Scientist: The target is the ferrous iron transporter FeoA-like domain-containing protein from the Terrabacteria group.

Target sequence: MEEKEKEVGSSLAVGSEATLEDLPVGATGVIVSVGGEGRIRRRLFDMGLTPGCEVFVRKRAPLGDPVEVTLRGYELTLRKDEASFAMMKVTDLSKGSEEAK

Starting minibinder: GPIPYLEIELVSKEGEDIIINILNHVGDDSFTRIMRLKRRMLESDEQKALYDEIMAAGDDQKKMKAAAAKLVHKLLVNNGVPPDIPVLPKPSQ

Co-folded model of the target and the binder:
Amino acid sequence: MEEKEKEVGSSLAVGSEATLEDLPVGATGVIVSVGGEGRIRRRLFDMGLTPGCEVFVRKRAPLGDPVEVTLRGYELTLRKDEASFAMMKVTDLSKGSEEAK
Amino acid sequence: GPIPYLEIELVSKEGEDIIINILNHVGDDSFTRIMRLKRRMLESDEQKALYDEIMAAGDDQKKMKAAAAKLVHKLLVNNGVPPDIPVLPKPSQ
Repeated sequence: MEEKEKEVGSSLAVGSEATLEDLPVGATGVIVSVGGEGRIRRRLFDMGLTPGCEVFVRKRAPLGDPVEVTLRGYELTLRKDEASFAMMKVTDLSKGSEEAK
Repeated sequence: GPIPYLEIELVSKEGEDIIINILNHVGDDSFTRIMRLKRRMLESDEQKALYDEIMAAGDDQKKMKAAAAKLVHKLLVNNGVPPDIPVLPKPSQ
């Protein structure tokens, strides 16, 4: 009964903050801030990953790198270490919403 | 400091998807990015026309890269990237 969920899923809810790396597949969030060194921040900004941007996590490669995301209008592949610097506010987790309660 | 820019390195197609290999230049470093475009995700007629131009170019890399640079720039501006980031192959200067 317990432990049906992965440990990551139990800590997230709409309105929570997490890095883009930690969002589950199917989650949507909005970028709150981008940390890290200025070069990493610049690389993310150049590809449209800026505060206020809505990002959907499409899938992750089995090796954990890369993460494939959708920004409005295009799909983008990110390295996992880059994703760890994008702080997100979770806005939608409905891809995992169940109905049989 | 150094001015970042994007360079369209290669355009390829997988069925109806356009795959764009982009070099993201920051200072003396460059980083490869992969962007995938689907026509149905594009929001404007201008974006769709550039998509169609890429598809119509066959395998002519020069034509595909020129249209892809315009399309990538328009997509990035729509996602809040400042409009002053250049996307090559067409240098503005």

Colleague: Every structure and effect described here comes from computational prediction, not measurement.

Scientist: With the starting binder as the parent sequence, what does V26S+F31V+K38M do?

Colleague: It is predicted to diminish binding greatly. In the parent, strand residues V26 and F31 rest against target R39, R42 and R43, while loop residue K38 meets target E75. Shorter side chains may cover those arginines poorly, but the variant cannot be placed reliably on the target, so that is only an inference.

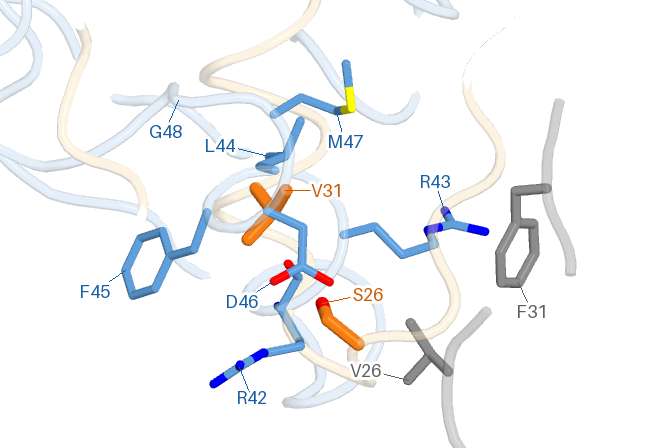
V26S and F31V overlaid on the parent's pose, with old side chains gray, new ones orange and target residues, including R42 and R43, blue. The close-ups each come from a single predicted structure, whose polar contacts are dashed; the text counts only contacts that most of the models share.

Scientist: What about I85L?

Colleague: That comes out far ahead in the prediction and becomes the parent sequence. Both side chains lie against target D46 from a binder loop. Leucine branches farther from the backbone and may fit better, although the contacts don't explain so large a gain. Binder N24 even loses its hydrogen bond to target D46.

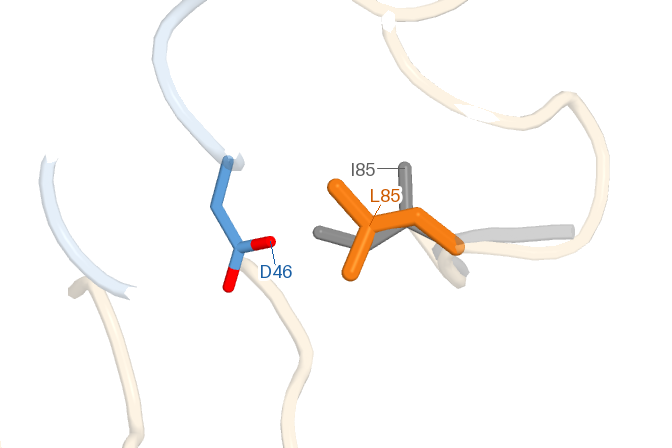
I85L beside target D46.

Scientist: How does M41T+L76Q+L85Y compare?

Colleague: It falls far behind in the prediction, with no dependable bound arrangement. In the parent, loop residue M41 spans target G73, Y74 and E75, helix residue L76 touches target M47, and L85 meets target D46. Making all three more polar could spoil that packing, but their effects can't be separated.

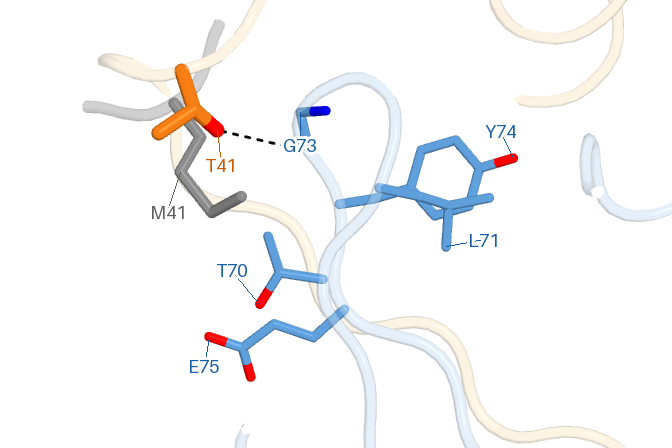
M41T near target G73, Y74 and E75.

Scientist: And L42G?

Colleague: Predicted binding is essentially unchanged, so the parent stays. Binder loop residue L42 only grazes target G73, and glycine makes no lasting contact. The leucine side chain seems to contribute little to the interface.

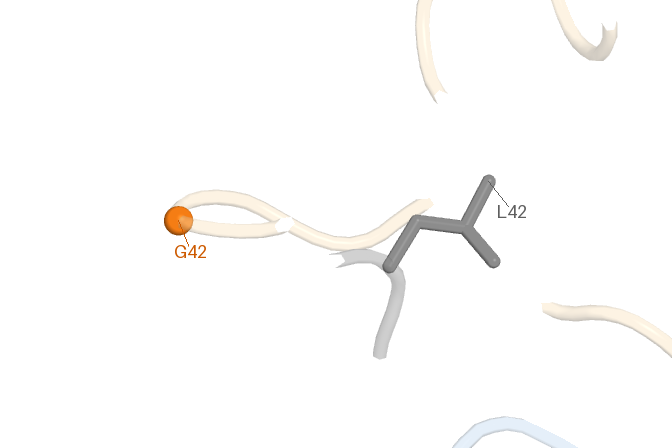
L42G with the parent overlaid on the variant's pose and no target residue close enough to draw.

Scientist: What happens with M35N+E43Q+N78I?

Colleague: Binding is predicted to diminish sharply. The parent's strand residue M35 sits against target Y74. Its loop residue E43 forms a salt bridge with target R72, which its helix residue N78 brushes. Removing a hydrophobic contact and a charge pair might be costly, though the variant's placement is too uncertain to show what replaces them.

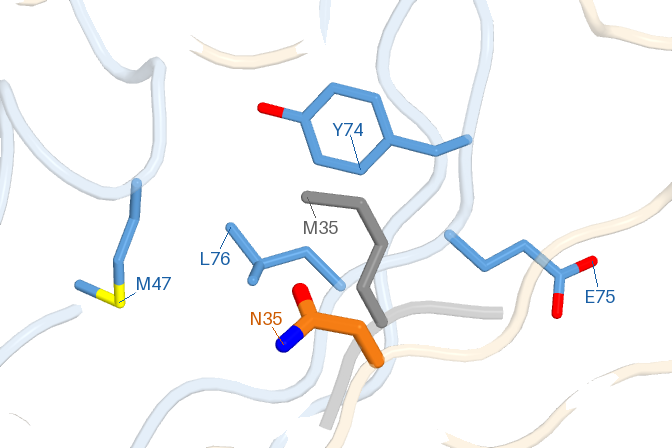
M35N near target M47, Y74, E75 and L76.

Scientist: What does I22M+V26D+F31R give?

Colleague: It comes out level in the prediction and isn't kept. All three changes lie in binder strands, and position 22 skims target M47 either way. Binder D26 trades some of valine's packing for salt bridges with target R39 and R42. Binder R31 pairs with target E82 but, like the phenylalanine it replaces, lies against positively charged target R43. Repulsion and the cost of pulling charges out of water may offset the new pairs.

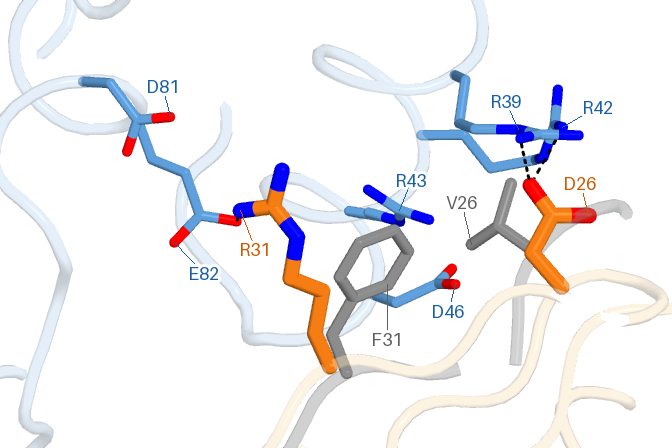
V26D and F31R with target R39, R42, R43 and E82.

Scientist: How about I3V+R40E+L75I?

Colleague: Predicted binding holds steady, and the parent remains. Binder loop positions 3 and 40 have no persistent target contact before or after. In the binder helix, I75 gives up leucine's contact with target G73 but keeps target Y74, which may be enough.

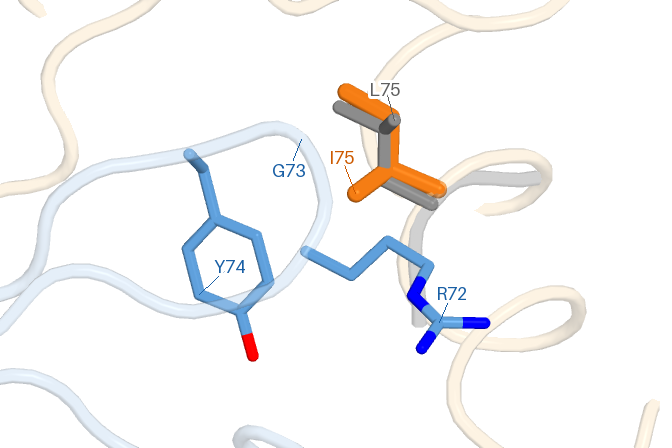
L75I beside target R72, G73 and Y74.

Scientist: And D29E+F31Y+L42F?

Colleague: The prediction is about even, so these aren't adopted. On the binder strand, E29 loses aspartate's salt bridge with target R39, while Y31 keeps the packing against target R43 and adds a hydrogen bond to it. Those effects may cancel. Binder F42, like leucine, hardly reaches target G73.

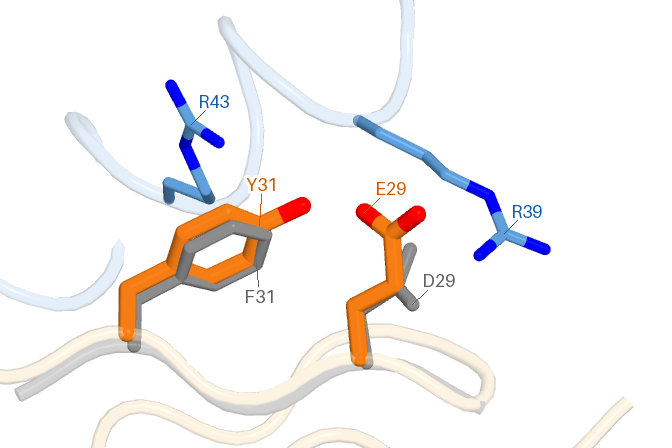
F31Y and D29E with target R39 and R43.

Scientist: Where does P4K+E43H+L85S land?

Colleague: Behind the parent in the prediction. All three are binder loop positions. K4 gains a salt bridge with target D46 but puts a positive charge beside target R42, where proline simply packs. Binder H43 swaps the salt bridge with target R72 for a hydrogen bond, and binder S85 lets go of target D46. Position 85 is a plausible contributor given the effect of I85L, but it isn't isolated here.

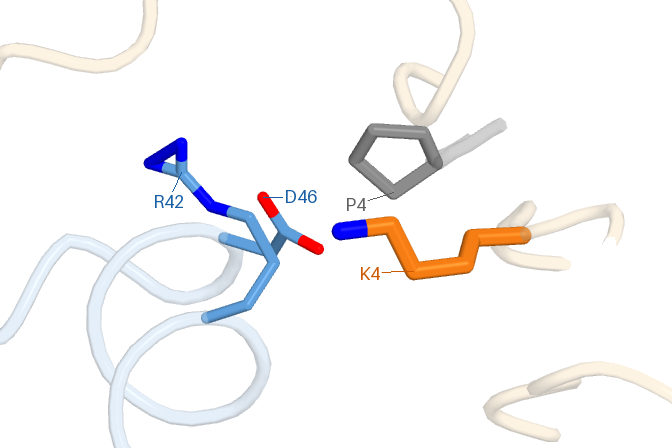
P4K near target R42 and D46.

Scientist: What does R36D do alone?

Colleague: It makes no real difference to predicted binding, and R36 stays. Binder R36 and K38 both lose their salt bridges with target E75, and the new aspartate sits near that like charge. The backbone hydrogen bond between binder position 36 and target E75 survives, suggesting that strand pairing matters more here than side-chain charge.

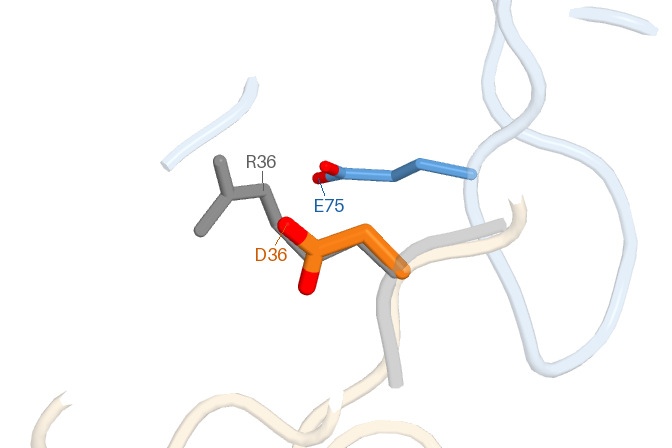
R36D beside target E75.

Scientist: What about M35F+N78G+L85R?

Colleague: That variant is predicted to diminish binding. Binder F35 extends methionine's contact with target Y74 to target M47 and L76, while binder R85 exchanges packing on target D46 for a salt bridge. Binder position 78 still only brushes target R72. These contacts don't explain the decline, though losing L85 or putting flexible glycine in a helix could contribute.

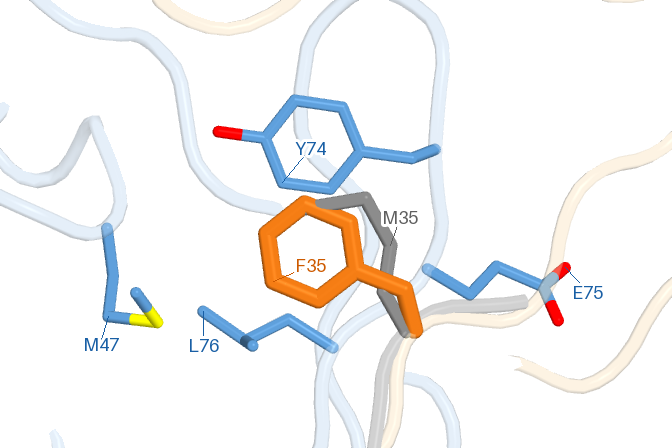
M35F among target M47, Y74, E75 and L76.

Scientist: How does F31W+R40D+E43W fare?

Colleague: It roughly ties in the prediction, leaving the parent in place. Binder W31 lies against target R43 as phenylalanine does, and binder position 40 still has no stable contact. Binder W43 loses the salt bridge with target R72 but keeps packing there, so a broad ring may be a fair substitute for the acid.

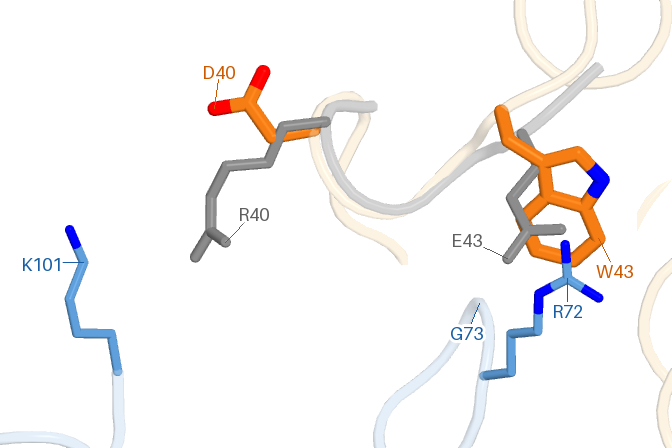
E43W and R40D with target R72, G73 and K101.

Scientist: And N24H+F31D+M35Y?

Colleague: Predicted binding is about the same, so the parent stands. On the binder strands, H24 sits more fully against target D46 and M47 than asparagine does, D31 largely withdraws from target R43, and Y35 keeps the contact with target Y74. Binder L6 loses target M47. The gains and losses may balance.

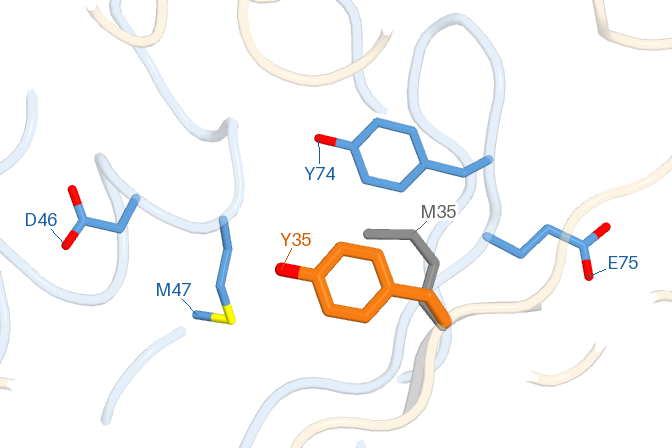
M35Y near target D46, M47, Y74 and E75.

Scientist: What comes of I3D+M41Q+N79Y?

Colleague: It comes out far behind in the prediction. Binder position 3 still makes no lasting contact, while binder Q41 keeps target G73 but loses methionine's hold on target Y74 and E75. In the binder helix, Y79 retains asparagine's contacts with target G48, T50 and R72 and adds packing against target C53, L71, R72 and Y74. The lost methionine packing or crowding by the larger ring may outweigh those additions, but neither change is tested alone.

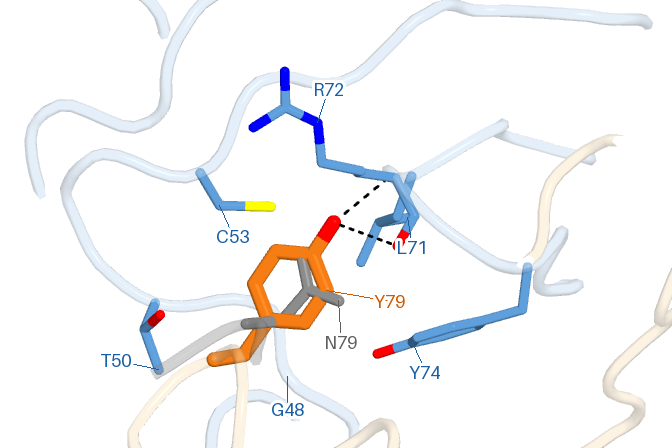
N79Y among target G48, T50, C53, L71, R72 and Y74.

Scientist: What is the effect of F31R+T32P+R33F?

Colleague: It is predicted to boost binding, and all three strand changes enter the parent sequence. Binder R33 touches target M47 and pairs with target E82, but sits near the like charge of target R43. Phenylalanine there packs across target R43, M47, L76, L78 and E82. Binder R31 keeps the contact with target R43 and adds salt bridges with target D81 and E82, while binder position 32 makes no steady contact either way.

The ring probably suits this partly hydrophobic patch, with R31 taking over the charge pairing. F31R also appears in a level variant, which hints at a role for R33F without isolating it.

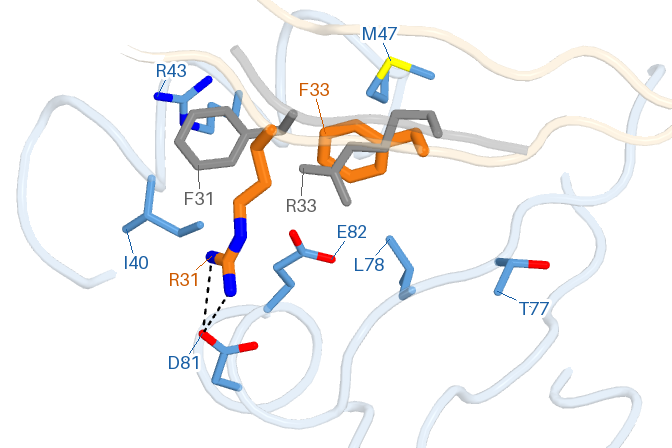
R33F and F31R with target R43, M47, L78, D81 and E82.

Scientist: How does R31D+M35S+R36V compare?

Colleague: It is predicted to diminish binding severely, and no reliable complex emerges. On the binder strand, aspartate replaces the arginine that pairs with target D81 and E82, and might be repelled by them, although D31 is tolerated in an earlier background. Serine is probably too small to cover target Y74 as binder M35 does, and valine cannot form the salt bridge binder R36 makes with target E75. Their separate shares are unknown.

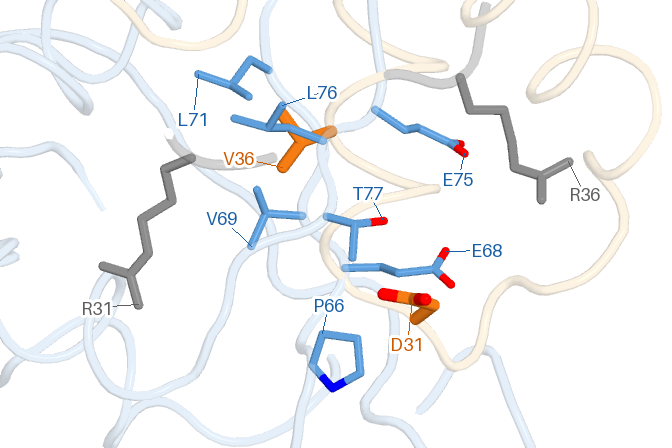
R31D and R36V overlaid on the parent's pose, with target residues including E75, L76 and T77.

Scientist: Which sequence is best overall?

Colleague: The one carrying F31R+T32P+R33F+I85L, which comes out far ahead of the start in the prediction.

Final minibinder: GPIPYLEIELVSKEGEDIIINILNHVGDDSRPFIMRLKRRMLESDEQKALYDEIMAAGDDQKKMKAAAAKLVHKLLVNNGVPPDLPVLPKPSQ

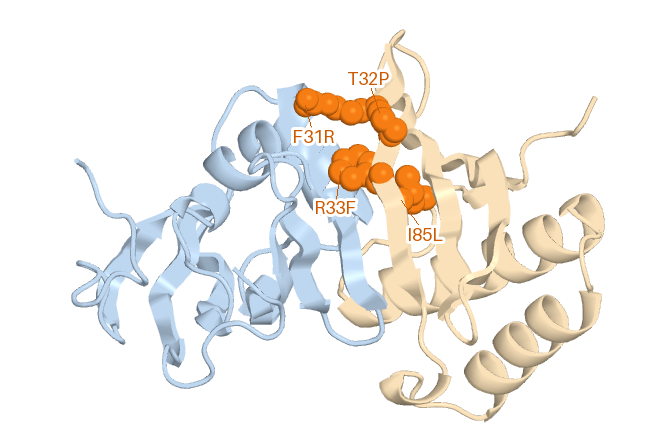
The whole final complex, with the target pale blue, the binder pale orange and the side chains changed from the start as orange spheres.

Scientist: What does this target want from a binder?

Colleague: The predictions favor a binder strand whose backbone at positions 34 and 36 pairs with target T77 and E75, flanked by hydrophobic side chains. The clearest single preference is leucine over isoleucine at binder position 85, against target D46. Binder F33 over target M47, L76 and L78 is favored together with binder P32 and R31, the arginine reaching target D81 and E82. Binder M35, M41, L75 and L76 cover target Y74, while binder V26 and E43 meet target arginines.

The predictions argue against small polar residues at binder position 35, polar replacements at 41 or 76, and giving up L85, though that evidence comes mostly from combined changes. Binder positions 40 and 42 appear tolerant, and extra contacts or salt bridges do not by themselves ensure better predicted binding.